Antibody Fv variants against the exodeoxyribonuclease 7 small subunit

The target was the small subunit of exodeoxyribonuclease 7 from Actinomycetes. The site considered here was mostly helical, with adjoining loops, and held a mixture of charged, polar and aliphatic side chains.

Target sequence: MTATNDTGGSTPAEPELGYEEAREQLNAVVRQLESGGLTLKDSLALWERGERLARVCEEWLEGARAKLAVALAEKEPEGSGTADTEAPF

Starting Fv: VH: QVQLQQSGPRLVRPSQTLSLTCAISGDSVSNSFSAWSWIRQSPSRGLEWLGRTYYDSGWNNEYAVSVKSRITVNPDTSRNQFTLQLNSVTPEDTALYYCARGLNLPPLDYIKYWGQGTLVTVSS VL: QSALTQPASVSGSPGQSITISCTGTSSDIGGSNRVTWYQQHPDKAPKVLLYYVNNRVSGVSSRFSGSKSGNTASLTISGLQAEDQADYHCSSYTDFYLLVFGGGTKLTVL

Modelled complex:
């Protein structure tokens, strides 16, 4: 429908949409820097914005990694590993 | 998907203030990678960018020279919208007004999402 | 008066190529590659075709191409089709932050 889908309660979904858009923008930045054709001024401006986009993407990935770690710890087959392992993945 | 919904009056008298509102869905007005603009269009002047607001280490505004003394563009984070106030209007301000979302990503910025437009007539 | 100068109208026959110019100063067109072209059909908002002089937005036909020389940017439409009949607007930035538009060009397909 027309959807008046979420007139009031949609705020929690914003982080996921933010990541997808940030990744799309980062891809565009990388593509342009790789293909060239930028003036020095434009290259510097784009590089600085790309670095901020990359941090946004990294923060999102760290959040996802943390949620995964919590989910794995909540699987309670009784013998949780006592490992000293903070595996990267 | 970003969508922009405009509201506001269609008739304003000379010397009054034109106020328009743009409600945002699918993005946040405080998203630092977006910039929120007002653009108007008339037969005699074509498209005319009026100004924008965006959040980047605090709120920032930039305004076209032609209207800088009369314009304010304000974000409203609690309602996820932004507004235009244009003071002391004259019939020369009659136009179709758009709100718009562009990227805050120089030099790759362009305006992709536009509201539906509001035709505002300034007349006695 | 628009900040950037475009011809008021251009026309062409199906299959031809046409070029629309957008002329400014060294502070907007000459000093910037942030030139964008928009297409606008009647009663619709503008739709972006090209940005940064000649980057096509996804889904835009390769018949649309852009160039810039000195203080003039150009949009070229090759293989003109009836649906290309529309208004075309250029934009650029002055003082790095201030967006300016051309006056618009009405393209008629004969």
């Amino acid at each position: 429908m027309t959807a008046t889908n979420d007139t009031g309660g949609s705020t929690p979904a914003e982080p996921e949409l933010g990541y997808e858009e940030a990744r799309e923008q980062l891809n565009a930045v990388v593509r342009q820097l790789e293909s060239g054709g930028l003036t020095l001024k434009d290259s510097l401006a784009l590089w600085e914005r790309g670095e901020r986009l990359a941090r946004v993407c990294e923060e999102w990935l760290e959040g996802a990694r943390a949620k995964l770690a919590v989910a794995l710890a909540e699987k309670e087959p009784e013998g949780s590993g006592t490992a000293d392992t903070e595996a990267p993945f | 998907q970003v969508q922009l919904q405009q509201s506001g009056p269609r008739l304003v008298r000379p010397s009054q203030t034109l106020s328009l509102t743009c409600a945002i869905s699918g993005d946040s007005v405080s998203n630092s990678f977006s910039a929120w603009s007002w653009i108007r269009q008339s037969p005699s002047r074509g498209l005319e960018w009026l100004g924008r607001t965006y959040y980047d280490s605090g709120w920032n505004n930039e305004y076209a020279v032609s209207v800088k003394s009369r314009i304010t563009v304000n974000p409203d984070t609690s309602r996820n919208q932004f507004t235009l106030q244009l003071n002391s209007v004259t019939p020369e301000d009659t136009a179709l007004y758009y709100c718009a979302r562009g990227l805050n990503l120089p030099p790759l910025d362009y305006i992709k999402y536009w509201g539906q437009g509001t035709l505002v007539t300034v007349s006695s | 008066q628009s900040a950037l100068t475009q011809p008021a109208s251009v026309s062409g026959s199906p299959g031809q190529s046409i070029t629309i110019s957008c002329t400014g100063t060294s502070s907007d067109i000459g000093g910037s590659n942030r030139v964008t072209w928009y297409q606008q059909h009647p009663d619709k908002a503008p739709k972006v075709l090209l940005y940064y002089v000649n980057n096509r937005v996804s889904g835009v036909s390769s018949r649309f191409s852009g160039s810039k020389s000195g203080n003039t940017a150009s949009l070229t439409i090759s293989g003109l089709q009836a649906e290309d009949q529309a208004d075309y607007h250029c934009s650029s930035y002055t003082d790095f932050y201030l967006l300016v538009f051309g006056g618009g060009t009405k393209l008629t397909v004969l």

All structures and outcomes were computed, and none was backed by experiment. Binder residues carry the prefix VH or VL and are numbered sequentially along each chain rather than by an antibody scheme. Each design was made from, and compared with, the best one so far, called the baseline.

The first design, VH S32T, was a predicted winner for binding by a wide margin. The starting Fv could not be placed reliably on the target, whereas the variant took up a pose with this CDR-H1 threonine just grazing target R49 and R52. Such light contact did not explain so large a gain, although the branched side chain may have steadied the loop. This design became the baseline.

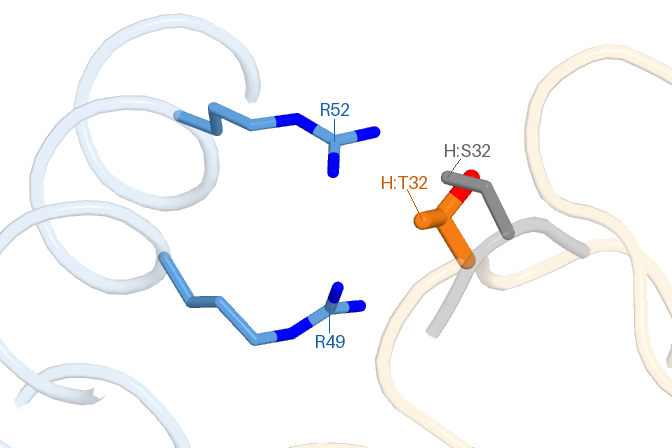
VH S32T is shown with the old side chain in gray, the new one in orange, and target R49 and R52 in blue. Here and below, any dashes link polar atoms that lie close in one sampled model; the discussion ignores those that don't recur across predictions.

In a word, the prediction for VL S32G was better. Neither residue at this CDR-L1 position kept a contact with the target, but the pose moved. VH N31 and VH T32 gained hydrogen bonds to target E16, while VH V2 and VH D27 left target E21, ending a close approach between two acidic side chains. Glycine's backbone freedom may have allowed this rearrangement indirectly. The swap was carried forward.

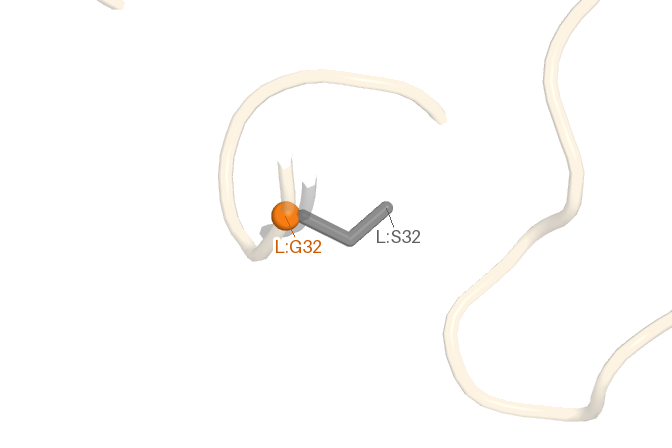
VL S32G is shown with the old binder laid onto the new pose and no target residue near enough to draw.

For VH D27S with VL D95I, predicted binding was far lower, and no reliable pose emerged. In the baseline, VH D27 in CDR-H1 had no lasting target contact, while VL D95 in CDR-L3 hydrogen-bonded through its backbone to target K41. Isoleucine might have disturbed that loop's shape, but the two swaps were not tested separately. Neither was kept.

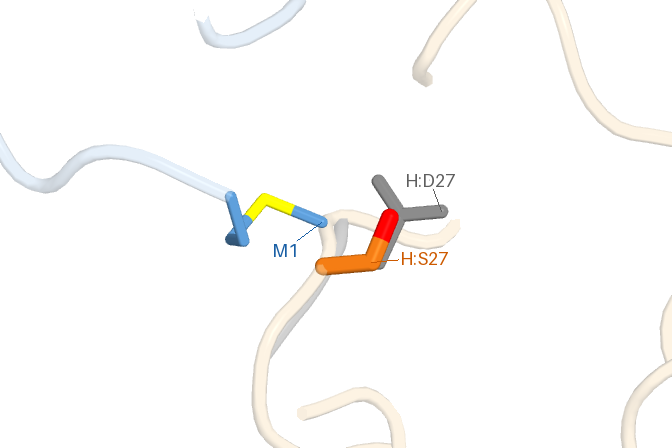
VH D27S is shown with target M1, the variant laid onto the baseline pose.

Pairing VH D27W with VL D95W was predicted to render the Fv far less potent at binding than the baseline. The backbone bond from VL D95 to target K41 could not be followed, because the variant's placement was uncertain. Either tryptophan may have been too bulky for its loop, and the pair was dropped.

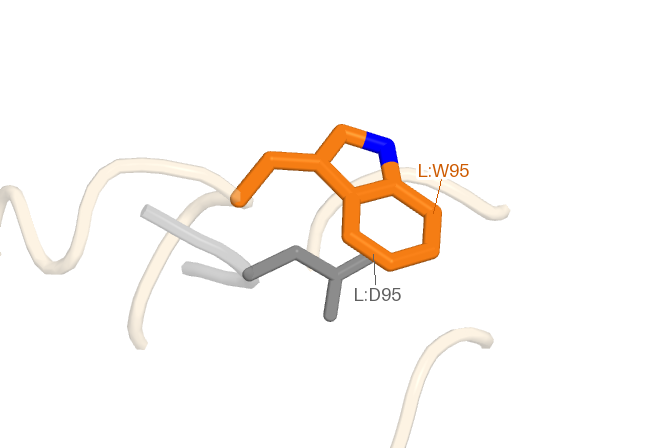
VL D95W is shown with the variant laid onto the baseline pose and no target residue near enough to draw.

What VH L103P did to modelled binding was weaken it sharply. The CDR-H3 leucine had made a backbone hydrogen bond to target R49, whereas proline only brushed target Q25. New contacts from VH T32 to target R49 and from VH L105 to target V29 did not compensate. Proline's ring may have constrained the loop unfavorably, and leucine stayed.

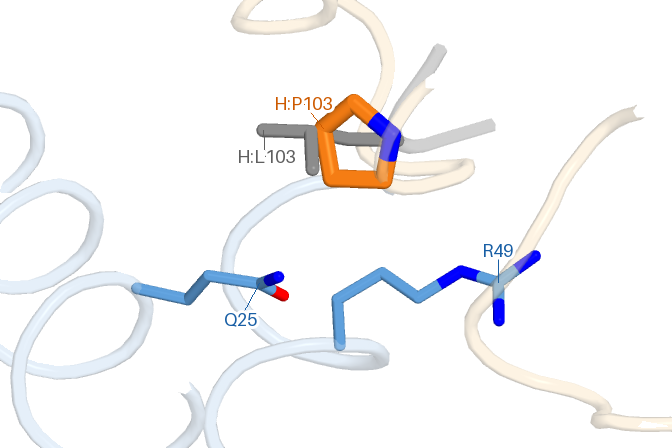
VH L103P is shown with target Q25 and R49.

VL Y97F was a heavy loser for predicted binding. The CDR-L3 tyrosine had rested against target K41 and hydrogen-bonded to target D42, and phenylalanine held neither contact. The pose shifted, giving VH D56 salt bridges to target R49 and R52, but breaking CDR-H1 hydrogen bonds to target E16 and returning VH D27 to the like-charged target E21. Since only a hydroxyl was removed, that group probably helped anchor the pose. The baseline stood.

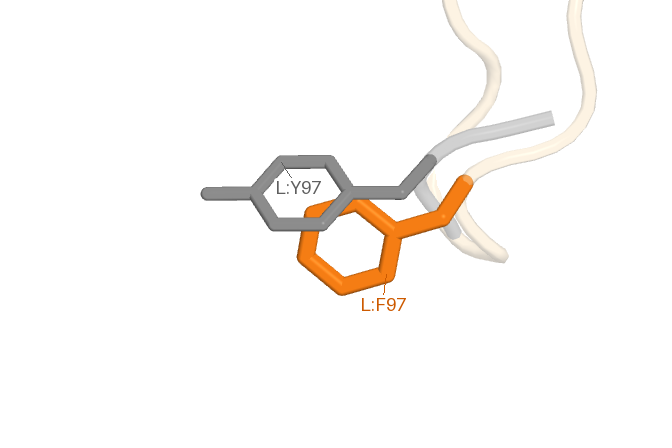
VL Y97F is shown with the old binder laid onto the new pose and no target residue near enough to draw.

Put briefly, the prediction for VL R34Y was far worse. The CDR-L1 arginine had lain against target D42 and formed a salt bridge with it, while the variant had no dependable binding mode. A neutral tyrosine presumably could not replace the positive charge facing that carboxylate, and arginine was retained.

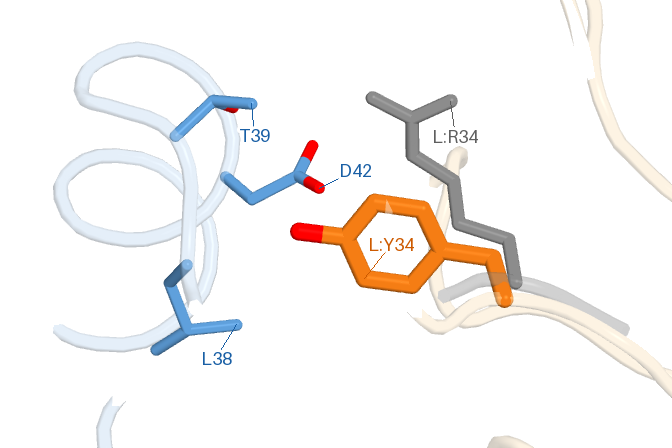
VL R34Y is shown with target L38, T39 and D42, the variant laid onto the baseline pose.

For VH R101Y, computed binding was far lower. This CDR-H3 arginine had formed a salt bridge with target E21, and with tyrosine the Fv could no longer be positioned with confidence. Loss of the charge pair was a plausible cause, as was a change in support at the base of the loop. The swap was discarded.

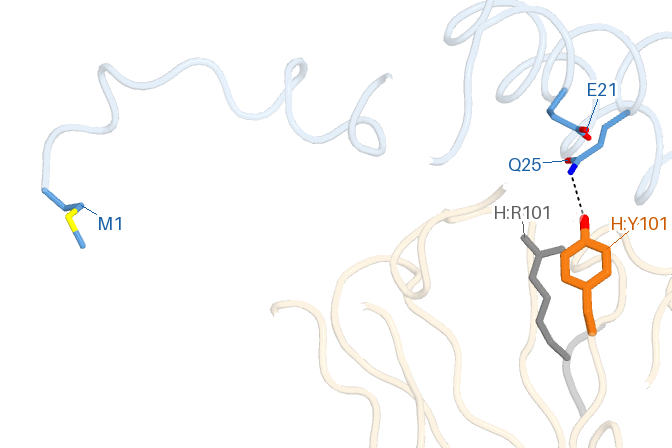
VH R101Y is shown with target M1, E21 and Q25.

VH L108F was predicted to leave the Fv a much less potent binder than the baseline. The CDR-H3 leucine had nestled among target A28, V29, Q32 and L46, but the variant found no convincing pose. Phenylalanine is also hydrophobic, so the likely difficulty was fitting its larger, flat ring into this mostly aliphatic patch. Leucine was kept.

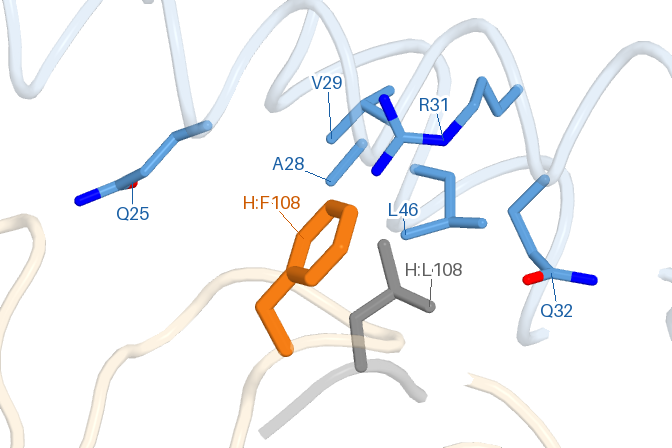
VH L108F is shown with target residues including A28, V29, Q32 and L46, the variant laid onto the baseline pose.

What VH S34Y and VH N104S together did to predicted binding was strengthen it. VH S34 in CDR-H1 had made no consistent contact, whereas tyrosine reached target L17 and hydrogen-bonded to target E21 and Q25. In CDR-H3, the backbone bond from VH N104 to target R49 gave way to a glancing contact between serine and target R52.

Nearby, VH L105 moved from target L46 to target A45 and E48, and VH D56 approached the like-charged target E48. Target R49 also lost its packing with VH F33 and its hydrogen bond to the VH L103 backbone. Tyrosine's ring and hydroxyl seemed well matched to a partly nonpolar, partly polar surface, but neither swap could be credited alone. Both entered the baseline.

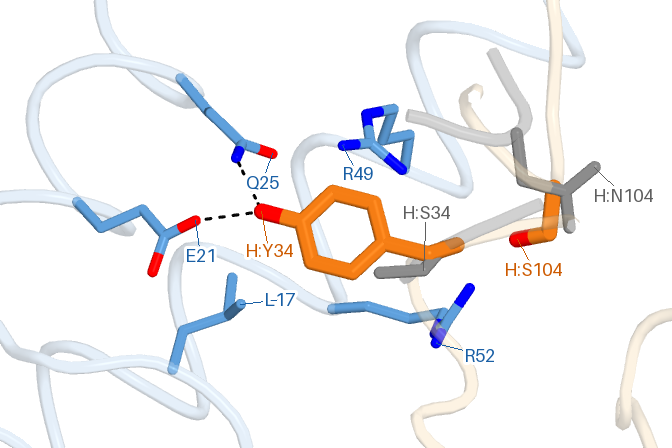
VH S34Y and VH N104S are shown with target L17, E21, Q25, R49 and R52.

VL Y97L was a loser for predicted binding and was set aside. Leucine only skimmed target K41, against which tyrosine had packed, and offered no hydrogen bond to target D42. The VH T32 backbone bond to target R52 and VH L105 packing against target E48 were also lost. Together with the phenylalanine result, this suggested that hydrophobic bulk alone was insufficient here.

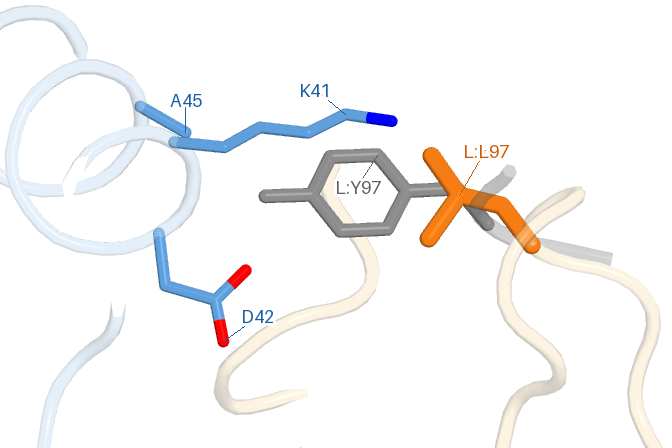
VL Y97L is shown with target K41, D42 and A45.

In short, VH P107Y was computed to be much worse. The CDR-H3 proline had fitted against target D42, A45 and L46, and of these tyrosine retained only D42. The pose moved, adding contacts with target Q25 and R49 but pulling VH L105 off target A45. The compact proline probably suited this closely approached helix better than a long aromatic side chain, and it remained in the baseline.

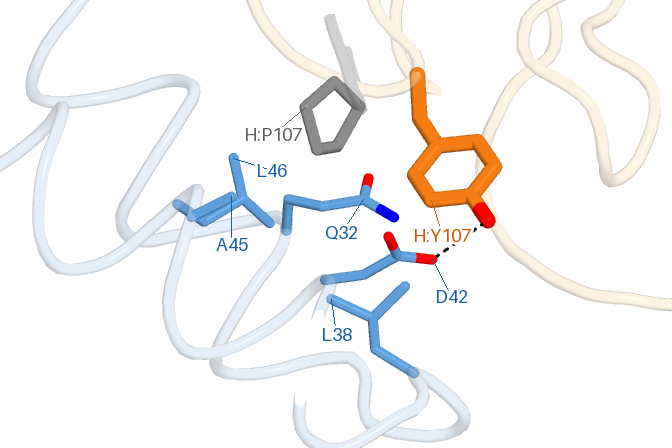
VH P107Y is shown with target Q32, L38, D42, A45 and L46.

For VH F33Y with VL D95Q, predicted binding was far lower, with no trustworthy pose. VH F33 in CDR-H1 had been surrounded by target E16, L17, R52, L53 and V56, with its backbone bonded to target R49, while the VL D95 backbone had bonded to target K41. An added hydroxyl may have been unwelcome among the nonpolar groups, but every design replacing VL D95 had also lost its pose, so the cause remained unresolved. Both swaps were dropped.

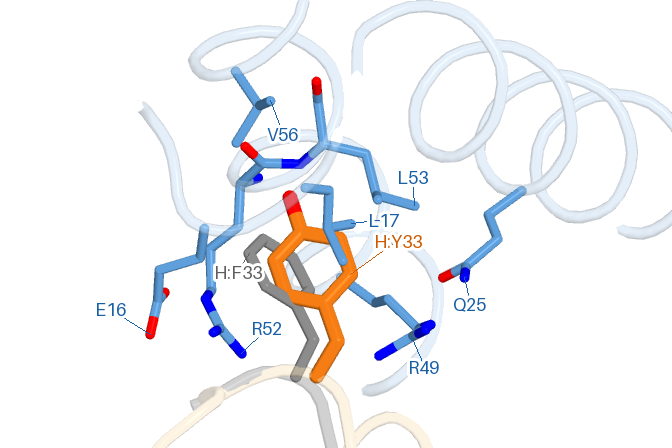
VH F33Y is shown with target residues including E16, L17, R52, L53 and V56, the variant laid onto the baseline pose.

VH L103P, now made in the baseline containing VH Y34 and VH S104, was predicted to render binding less potent. Leucine had leaned on target R49, whereas proline had no persistent contact. VH F33 and VH S104 picked up interactions with that arginine, but the VH T32 backbone bond to target R52 and VH L105 packing against target E48 disappeared. Proline was thus rejected in both backgrounds, perhaps because it kept this position from engaging target R49.

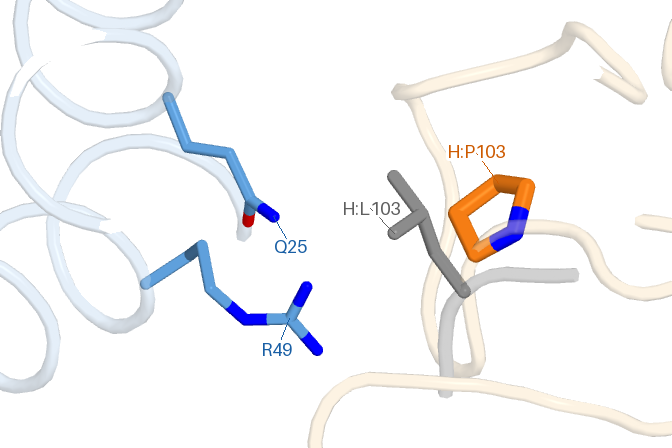
VH L103P is shown alongside target Q25 and R49.

The effect of VH T32K with VH L103Y was to weaken modelled binding. Threonine had hydrogen-bonded to target E16 and R52 through both side chain and backbone, while lysine kept only the backbone bond and packing with target E16. Tyrosine lay against target Q25 instead of leucine's partner, target R49. Either change could have outweighed a new salt bridge from VH D56 to target R52, and the pair was not adopted.

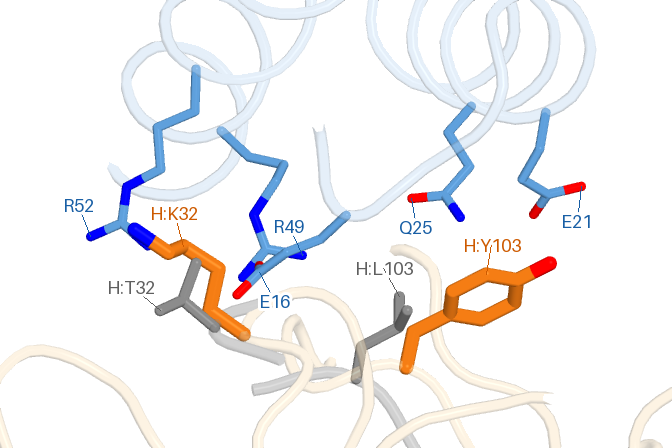
VH T32K and VH L103Y are shown with target E16, E21, Q25, R49 and R52.

VH D27N was about neutral for predicted binding. Neither aspartate nor asparagine engaged the target steadily, suggesting that the charge here mattered little in this pose. The baseline was left unchanged.

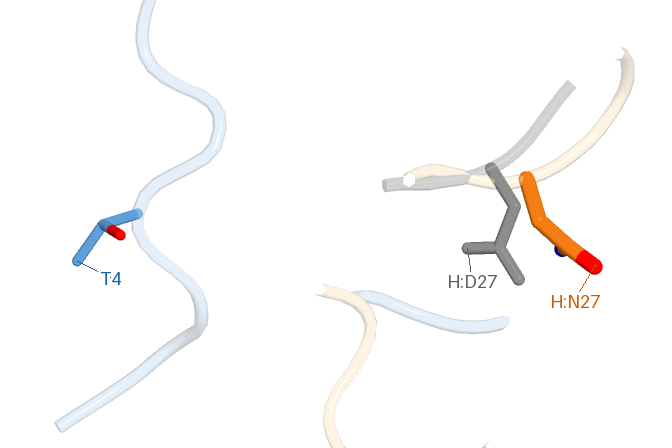
VH D27N is shown with target T4.

In a word, the prediction for VH D27L with VH N31R was worse. Leucine made faint contact with target E21, where aspartate had had no steady partner. VH N31 had packed against target E16 and bonded to its backbone, whereas arginine lay against target L17 and formed a salt bridge with target E21. VH T32 also lost its hold on target E16. Contacts gained elsewhere with target R49 and R52 apparently did not repay the release of that loop, although the swaps were not separated. Neither was kept.

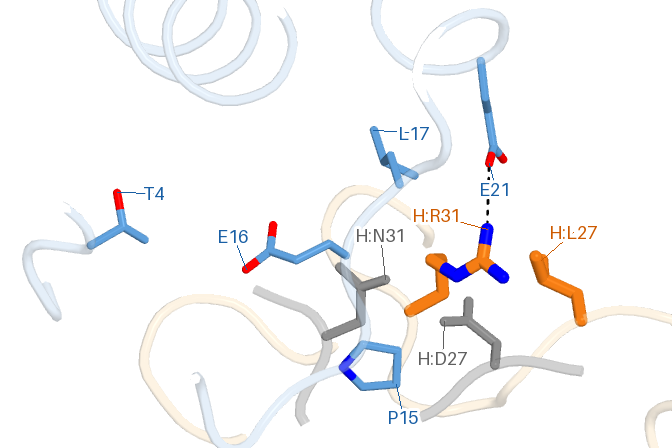
VH N31R and VH D27L are shown with target T4, P15, E16, L17 and E21.

The best design overall combined VH S32T, VH S34Y, VH N104S and VL S32G. Its interface was modelled with confidence, and its predicted binding was far better than that of the starting Fv.

Final Fv: VH: QVQLQQSGPRLVRPSQTLSLTCAISGDSVSNTFYAWSWIRQSPSRGLEWLGRTYYDSGWNNEYAVSVKSRITVNPDTSRNQFTLQLNSVTPEDTALYYCARGLSLPPLDYIKYWGQGTLVTVSS VL: QSALTQPASVSGSPGQSITISCTGTSSDIGGGNRVTWYQQHPDKAPKVLLYYVNNRVSGVSSRFSGSKSGNTASLTISGLQAEDQADYHCSSYTDFYLLVFGGGTKLTVL

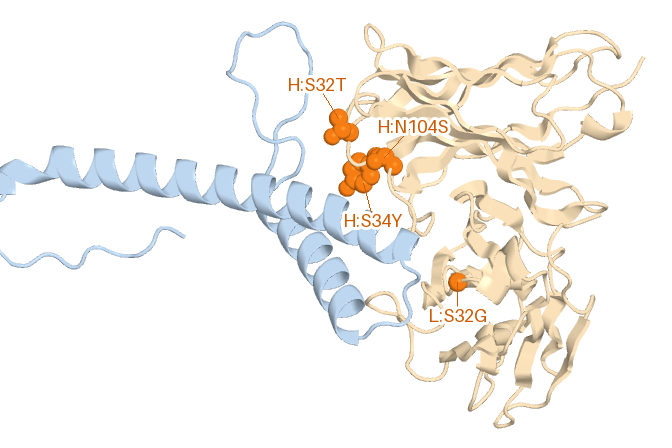
The whole final complex is shown with the target in pale blue, the binder in pale orange, and side chains that differ from the start as orange spheres.

The predictions favored a binder whose CDR-H3 laid aliphatic side chains against the target helices. These were VH L103 at target R49, VH L105 at target A45, E48 and R49, a compact VH P107 at target D42, A45 and L46, and VH L108 on the patch around target V29. In CDR-H1, they favored small polar residues at VH 31 and VH 32 to hold target E16, with threonine also reaching target R52. Beside these, VH F33 covered target L17, L53 and V56, and VH Y34, tested only together with VH S104, bonded to target E21 and Q25.

On the VL side, the preferred arrangement surrounded target D42 with the positive charge of VL R34 and hydrogen bonds from VL Y52 and VL Y97, with glycine at VL 32 helping indirectly. The predictions argued against aromatic replacements at VH 107 and VH 108, proline at VH 103, loss of the VL Y97 hydroxyl, and tyrosine in place of VL R34 or VH R101. Replacing VL D95 also looked risky, though it was only tried alongside other swaps. Designs that gained salt bridges while giving up hydrogen bonds to target E16 were consistently predicted to bind less well.